Engineer: The target is NapF, a ferredoxin-type protein from Pseudomonadota, or possibly one domain of it. Its sequence is MADGGGFDPGRRRVLFGRRRAERPALRPPWARAHDFTDLCTRCGACEAACAETIIVKGDGGFPTVDFRRGECTFCGACADACPQPIFDRTTRAWTAAPAVGRGCLTRAGVICQTCRDICPENAFSFVLVPHAAPRPVLDATRCTGCGACVSACPGEAITMEVRHGA

The starting design is a 73-residue minibinder: LKRVFRTYKNIVKYFKKQGKSARELFRLRRIMIKVFKRQLRRKGGRFSREDRRFIRLFIRFDKRFYKYIKRLQ

A model of the two together, with the target as the first chain:
């Protein structure tokens, strides 16, 4: 038994579902990140309940969020529809945040502030850079993770990245 | 609200230079409608009759923009 304890149930090393669910997937808001796949029966209730239609079937048939389809309004319908003890509305809805990539139109010299204009929290500011249009900079402390900027980006340059070993 | 219109025009000009399809221009229009509505709601509780007039003007712009997109096809 080394430091750090490797004998913990193989849940983080064995079947792809348990480890993968904790690492890569964007789950519906307020969903338990650690044991989501242990509890989720893949019934589709959260997908059907989402008025914004951003919850879709992901790897293994487990629900994931696709912000290219829209944004989260934090309505709670997904949590309300789930018959399993998966959701905890007392916690943060998400730990994911937007990342702006190379498709941003400001890199092509186009003046664009769409991500700021769509953001309900006004989380983007714009900084002057030489030889380009002002570029977006995220204030992560303002960001709720709603994903509105993803589908609203005209250059399709914004992705939601899950933080902390998602 | 003026910034949203200006941004829209800038991107349309760029998309045309890039040879973007009618579908891509239509997607842009839908984005800008959503942004305009969001900006109206965010005017700090200053939702006025003038704001409603801007909404109506934007809808008129949409009809003309749709007609323009149709011609590109």
């Amino acid at each position: 038994m080394a430091d750090g304890g490797g004998f913990d149930p193989g849940r983080r090393r064995v079947l792809f579902g348990r480890r993968r669910a904790e690492r890569p997937a964007l789950r519906p808001p307020w969903a338990r990140a650690h044991d989501f796949t242990d509890l989720c029966t893949r019934c589709g209730a959260c997908e059907a309940a989402c008025a914004e239609t951003i919850i879709v079937k992901g790897d293994g048939g487990f629900p994931t969020v696709d912000f290219r389809r829209g944004e989260c309004t934090f309505c709670g319908a997904c949590a309300d529809a789930c018959p399993q003890p998966i959701f905890d509305r007392t916690t943060r809805a998400w730990t994911a945040a937007p990342a702006v990539g190379r498709g941003c139109l400001t890199r092509a010299g186009v003046i664009c502030q769409t991500c700021r204009d769509i953001c309900p929290e006004n989380a983007f500011s714009f900084v002057l850079v030489p030889h380009a249009a002002p570029r977006p900079v995220l204030d992560a402390t303002r960001c709720t993770g709603c994903g509105a900027c993803v589908s609203a980006c005209p250059g399709e340059a914004i992705t939601m990245e899950v933080r902390h070993g998602a | 609200l003026k910034r949203v219109f200006r941004t829209y025009k800038n991107i349309v000009k760029y998309f045309k230079k890039q040879g973007k399809s009618a579908r891509e221009l239509f997607r842009l229009r839908r984005i800008m409608i959503k942004v305009f509505k969001r900006q109206l709601r965010r005017k700090g509780g200053r939702f006025s009759r003038e704001d409603r007039r801007f909404i109506r003007l934007f809808i008129r712009f949409d009809k003309r923009f749709y007609k323009y997109i149709k011609r590109l096809q």

Where does it sit?

Analyst: Its first two helices cover a site with a nonpolar patch, including the target's Leu105, Val110, Ile118 and Pro154, and the acidic Glu71, Asp117 and Glu156. All the structures and binding effects here are computed, so however plausible, they remain unmeasured.

Engineer: Does Lys34Glu, in the binder's second helix, do anything to binding at all?

Analyst: Not really, it's predicted to be neutral. Lys34 forms a salt bridge with the target's Glu71 and rests against its Ile118. Glutamate loses the bridge and only grazes Ile118, which suggests the charge pair contributes little. The starting design stays.

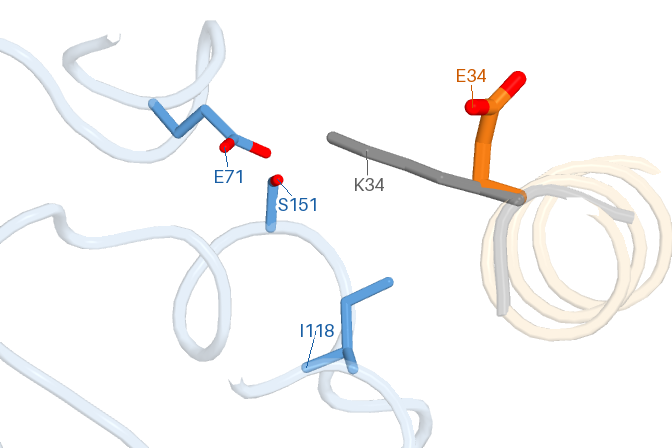
Lys34Glu near the target's Glu71, Ile118 and Ser151, with the old side chain gray, the new one orange and target residues blue. The close-ups each come from a single predicted structure, whose polar contacts are dashed; the discussion ignores those that don't recur across predictions.

Engineer: What's the effect of Ile11Val, in the first helix?

Analyst: Neutral, by prediction. Ile11 lies against the target's Leu105 and Pro154. The shorter valine keeps Leu105 and trades Pro154 for Cys112, so either branched, nonpolar side chain seems to suit. Isoleucine stays.

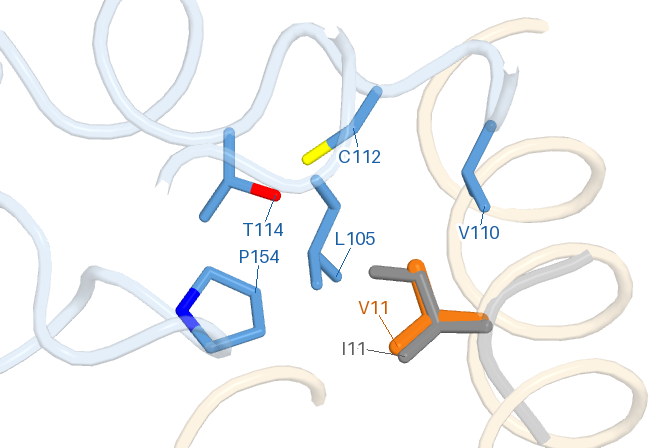
Ile11Val with the target's Leu105, Cys112 and Pro154.

Engineer: Would Phe5Tyr, also in the first helix, hurt the binder's grip?

Analyst: No, it's expected to improve it. Neither ring makes lasting contact with the target, so the contacts don't explain the gain. Tyr5 is carried forward in the best design so far.

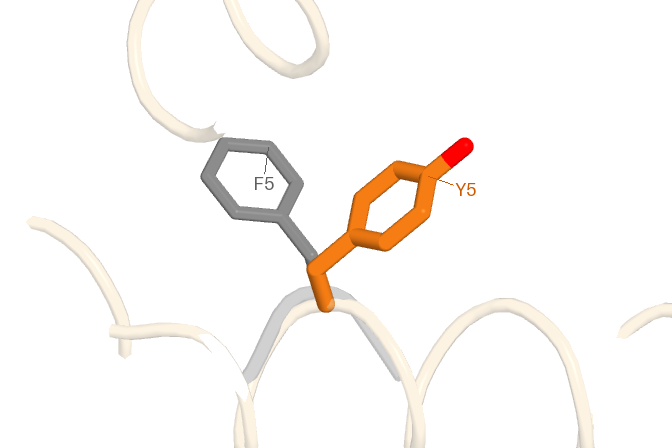
Phe5Tyr, with no target residue near enough to draw.

Engineer: Assess whether Gln39Met, in the second helix, damages binding.

Analyst: It does; predicted binding suffers. Gln39 hydrogen-bonds to the backbone of the target's Asp117. Methionine has no amide to do that and loses its hold. The binder's Phe15 gains contact with the target's Pro154, apparently too little to compensate, so Gln39 stays.

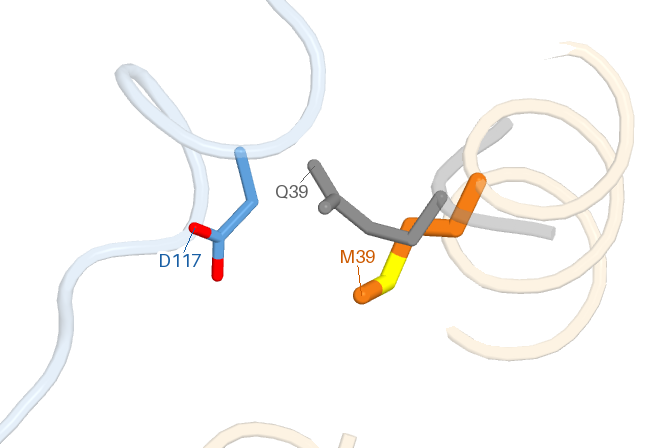
Gln39Met beside the target's Asp117.

Engineer: Does Leu28Met, earlier in that helix, outperform the best design so far?

Analyst: No, it underperforms in the model. Both side chains meet the target's Pro154, so no lost contact accounts for it. Branched leucine may fit the proline ring more snugly than flexible methionine, and it is retained.

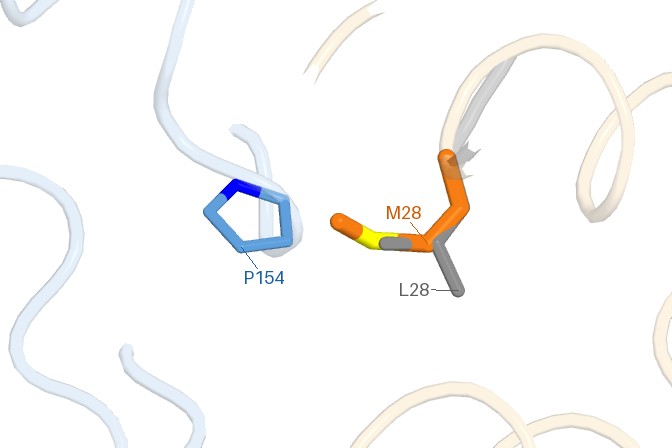
Leu28Met beside the target's Pro154.

Engineer: True or false: Met32Gly, one turn along, strengthens binding.

Analyst: False; predicted binding gets weaker. Met32 only brushes the target's Thr114, and glycine loses even that, although the binder's Lys34 gains a hydrogen bond to the target's Ser151. Glycine tends to loosen helices, which may matter more than the missing touch. Met32 stays.

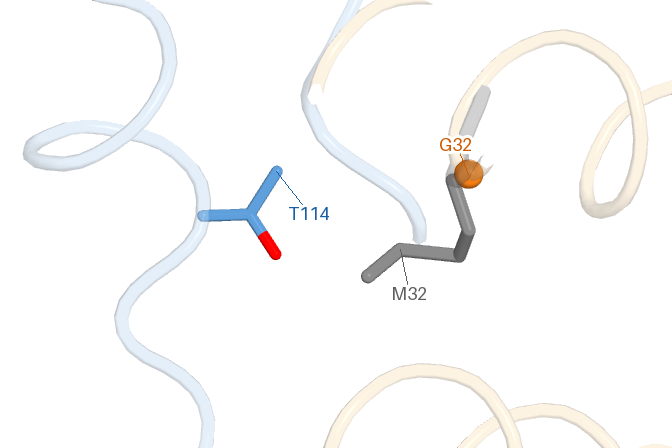
Met32Gly near the target's Thr114.

Engineer: Does Tyr14Ile, in the first helix, change binding at all?

Analyst: Not really, the prediction is about the same. Tyr14 spreads across the target's Leu105, Ala108 and Val110, while isoleucine just skims Val110. This design tolerates the smaller footprint, but with no gain, tyrosine stays.

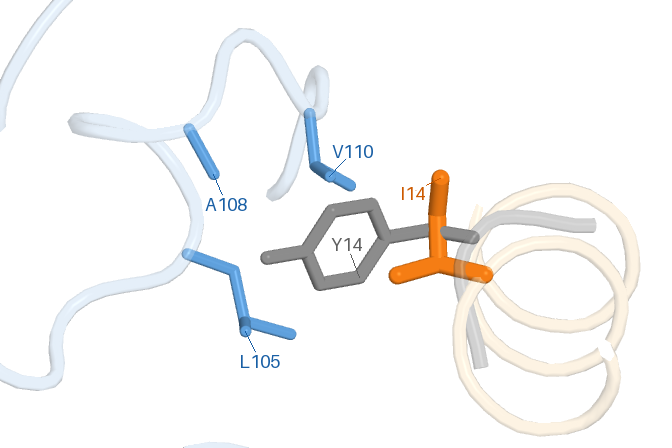
Tyr14Ile with the target's Leu105, Ala108 and Val110.

Engineer: What's the effect of Ile11Lys?

Analyst: Negative, and strongly so in the prediction. Isoleucine nestles against the target's Leu105 and Pro154, but with lysine the binder can't be placed reliably. Since valine is tolerated, the likely problem is pushing a long, charged side chain into a nonpolar patch. Ile11 stays.

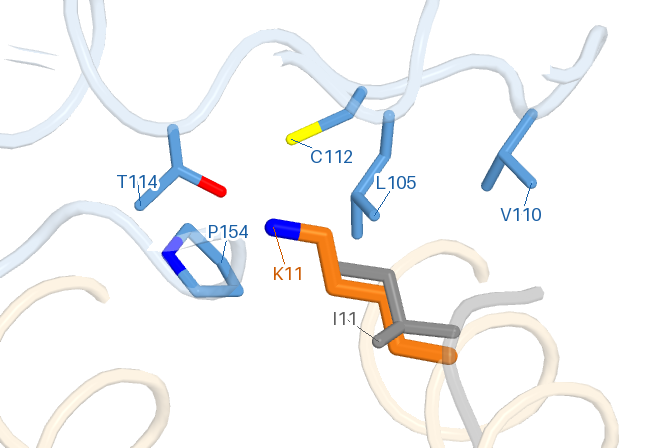
Ile11Lys laid onto the earlier design's pose, with the target's Leu105, Cys112 and Pro154.

Engineer: Would Arg42Glu, late in the second helix, hurt the grip?

Analyst: No, the model says it would improve it. Arg42 hydrogen-bonds to the backbone of the target's Asp117 and Cys119, whereas glutamate makes no persistent contact, so the contacts don't account for the gain. An acidic residue might steady this very positively charged helix. Glu42 joins Tyr5 in the best design so far.

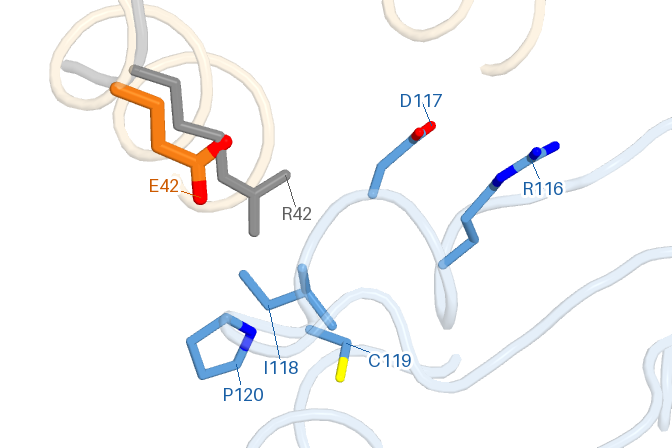
Arg42Glu with the target's Asp117, Ile118 and Cys119.

Engineer: Assess whether Phe47Tyr, in the loop after that helix, damages binding.

Analyst: It does; predicted binding suffers badly. Phe47 has no regular contact with the target, yet with tyrosine the binder's position becomes uncertain. The added hydroxyl might disturb the binder's own fold, but the contacts offer no explanation. Phe47 stays.

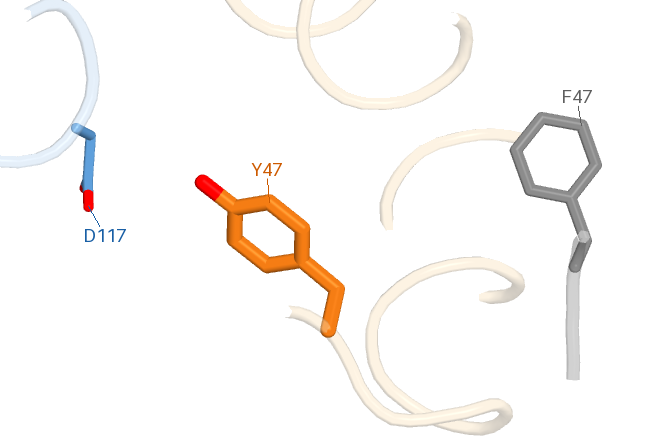
Phe47Tyr laid onto the earlier design's pose, with the target's Asp117.

Engineer: With Glu42 in place, does Tyr14Ile outperform the best design so far?

Analyst: No, it's predicted to underperform by a wide margin. The ring's contacts with the target's Leu105, Ala108 and Val110 give way to a complex with no trustworthy arrangement. The same swap is neutral alongside Arg42, so perhaps the binder leans harder on Tyr14 without that arginine's hydrogen bonds. Tyr14 stays.

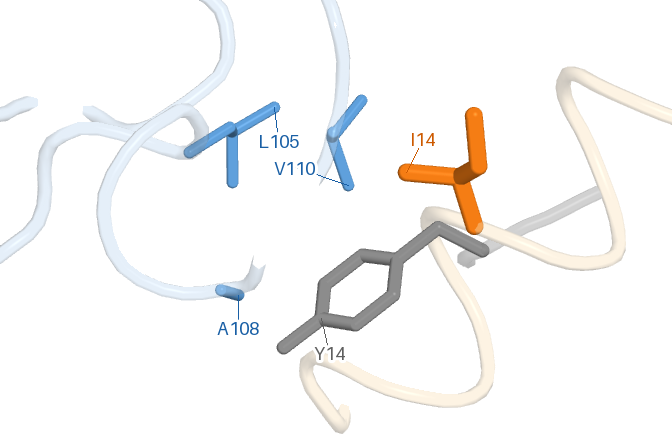
Tyr14Ile laid onto the earlier design's pose, with the target's Leu105, Ala108 and Val110.

Engineer: True or false: Arg27His, in the second helix, strengthens binding.

Analyst: False; modelled binding gets much weaker. Arg27 forms a salt bridge with the target's Glu156 and hydrogen-bonds to the backbone of its Cys153 and Pro154. Histidine, shorter and mostly uncharged, only glances off Glu156. A new contact between the binder's Val35 and the target's Thr114 seems a poor replacement, and Arg27 stays.

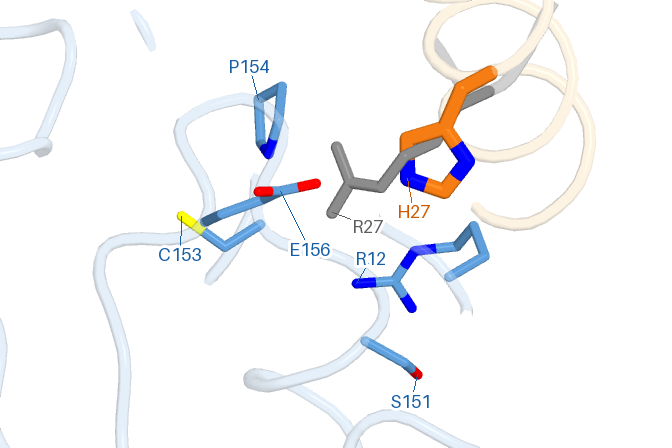
Arg27His with the target's Cys153, Pro154 and Glu156.

Engineer: Does Arg3Tyr, at the start of the first helix, do anything to binding?

Analyst: Yes, it sharply weakens predicted binding. Despite the like charge of the target's Arg116 nearby, Arg3 makes a salt bridge with the target's Asp117 and both touches and hydrogen-bonds to its Gln113. Tyrosine keeps none of this, and the binder's Val4 also loses Asp117. That end of the helix probably loses its anchor, so Arg3 stays.

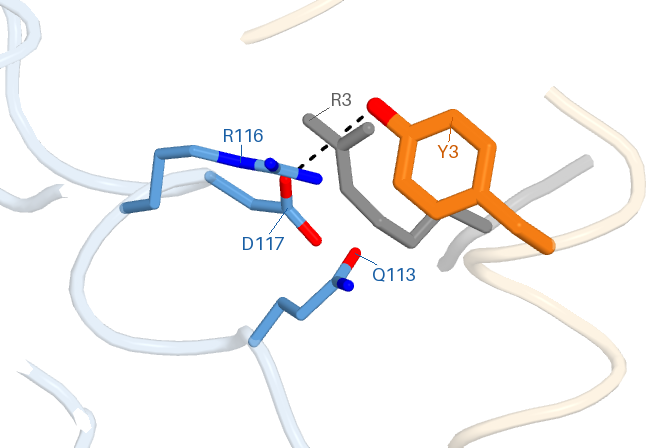
Arg3Tyr with the target's Gln113, Arg116 and Asp117.

Engineer: What's the effect of Arg38Glu, in the second helix?

Analyst: Negative, with a large predicted drop. Both side chains lean on the target's Ile118, and the binder's Phe15 even gains the target's Pro154, so the contacts don't explain it. Repulsion may: the new negative charge sits near the target's Asp117 and a turn from the binder's Glu42. Arg38 stays.

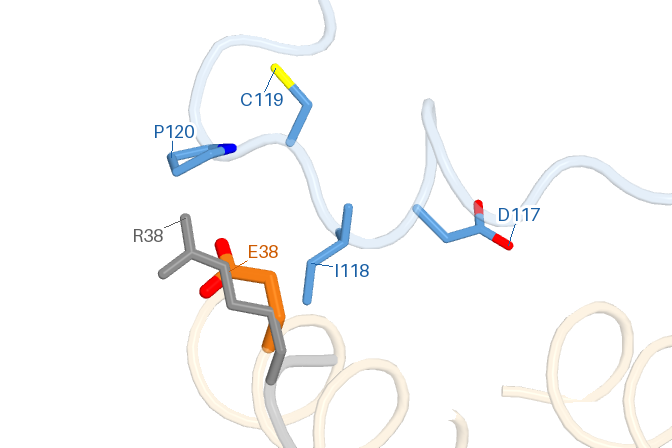
Arg38Glu with the target's Asp117 and Ile118.

Engineer: Would Arg3Met hurt the grip?

Analyst: Yes, it's expected to weaken binding, though less than tyrosine does. Methionine also gives up the target's Gln113 and Asp117, while the binder's Phe15 picks up the target's Pro154. Both replacements are uncharged, which suggests that arginine's charged, hydrogen-bonding tip is what counts. Arg3 remains.

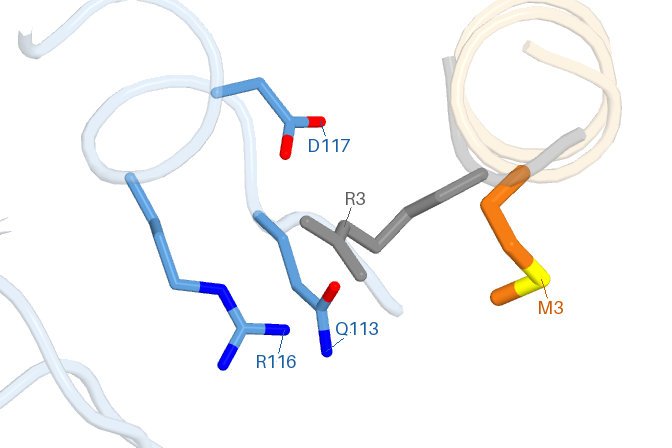
Arg3Met with the target's Gln113, Arg116 and Asp117.

Engineer: Assess whether Ile31Met, in the second helix, damages binding.

Analyst: It does; computed binding suffers heavily. Ile31 sits against the target's Ala152. Methionine keeps that and reaches the target's Pro154 too, but the binder's Arg27 loses its hydrogen bonds to the backbone of Cys153 and Pro154. The longer side chain probably crowds the arginine out, so Ile31 stays.

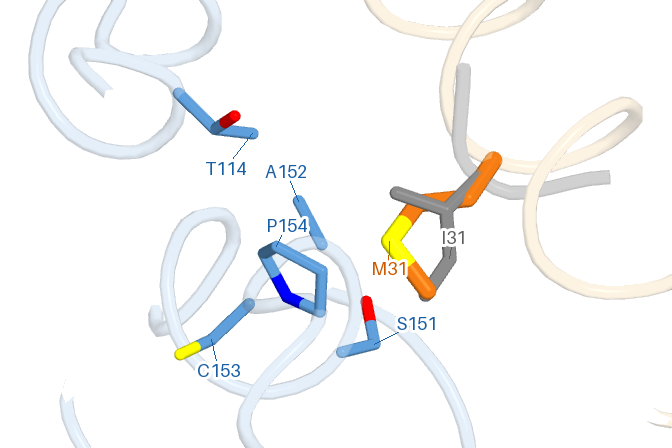
Ile31Met with the target's Ala152, Cys153 and Pro154.

Engineer: Which design is best overall?

Analyst: The one carrying Phe5Tyr and Arg42Glu. It has a confidently modelled interface and is predicted to bind far better than the start, although neither new side chain keeps contact with the target. Its sequence is LKRVYRTYKNIVKYFKKQGKSARELFRLRRIMIKVFKRQLREKGGRFSREDRRFIRLFIRFDKRFYKYIKRLQ

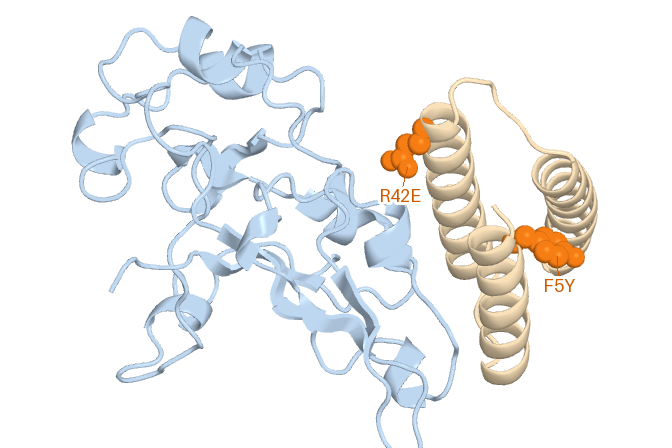
The final complex, with the target pale blue, the binder pale orange and the Phe5Tyr and Arg42Glu side chains as orange spheres.

Engineer: So what does this target want from a binder?

Analyst: The predictions favor polar anchors around closely fitting nonpolar side chains. The anchors are the binder's Arg3 for the target's Gln113 and Asp117, Arg27 for Glu156 and the nearby backbone, and Gln39 for the Asp117 backbone. Between them, the favored choices are isoleucine or valine at binder position 11 and tyrosine at 14 over the target's Leu105, leucine at 28 against Pro154, and isoleucine at 31 against Ala152.

They also favor tyrosine at 5, phenylalanine at 47 and glutamate at 42, none with a sustained target contact. They disfavor replacing the anchors with uncharged or nonpolar side chains that lose those bonds, and they disfavor lysine at 11, methionine at 28 or 31, glycine at 32 and glutamate at 38. Shrinking Tyr14 is also best avoided, since its predicted cost depends on the rest of the binder.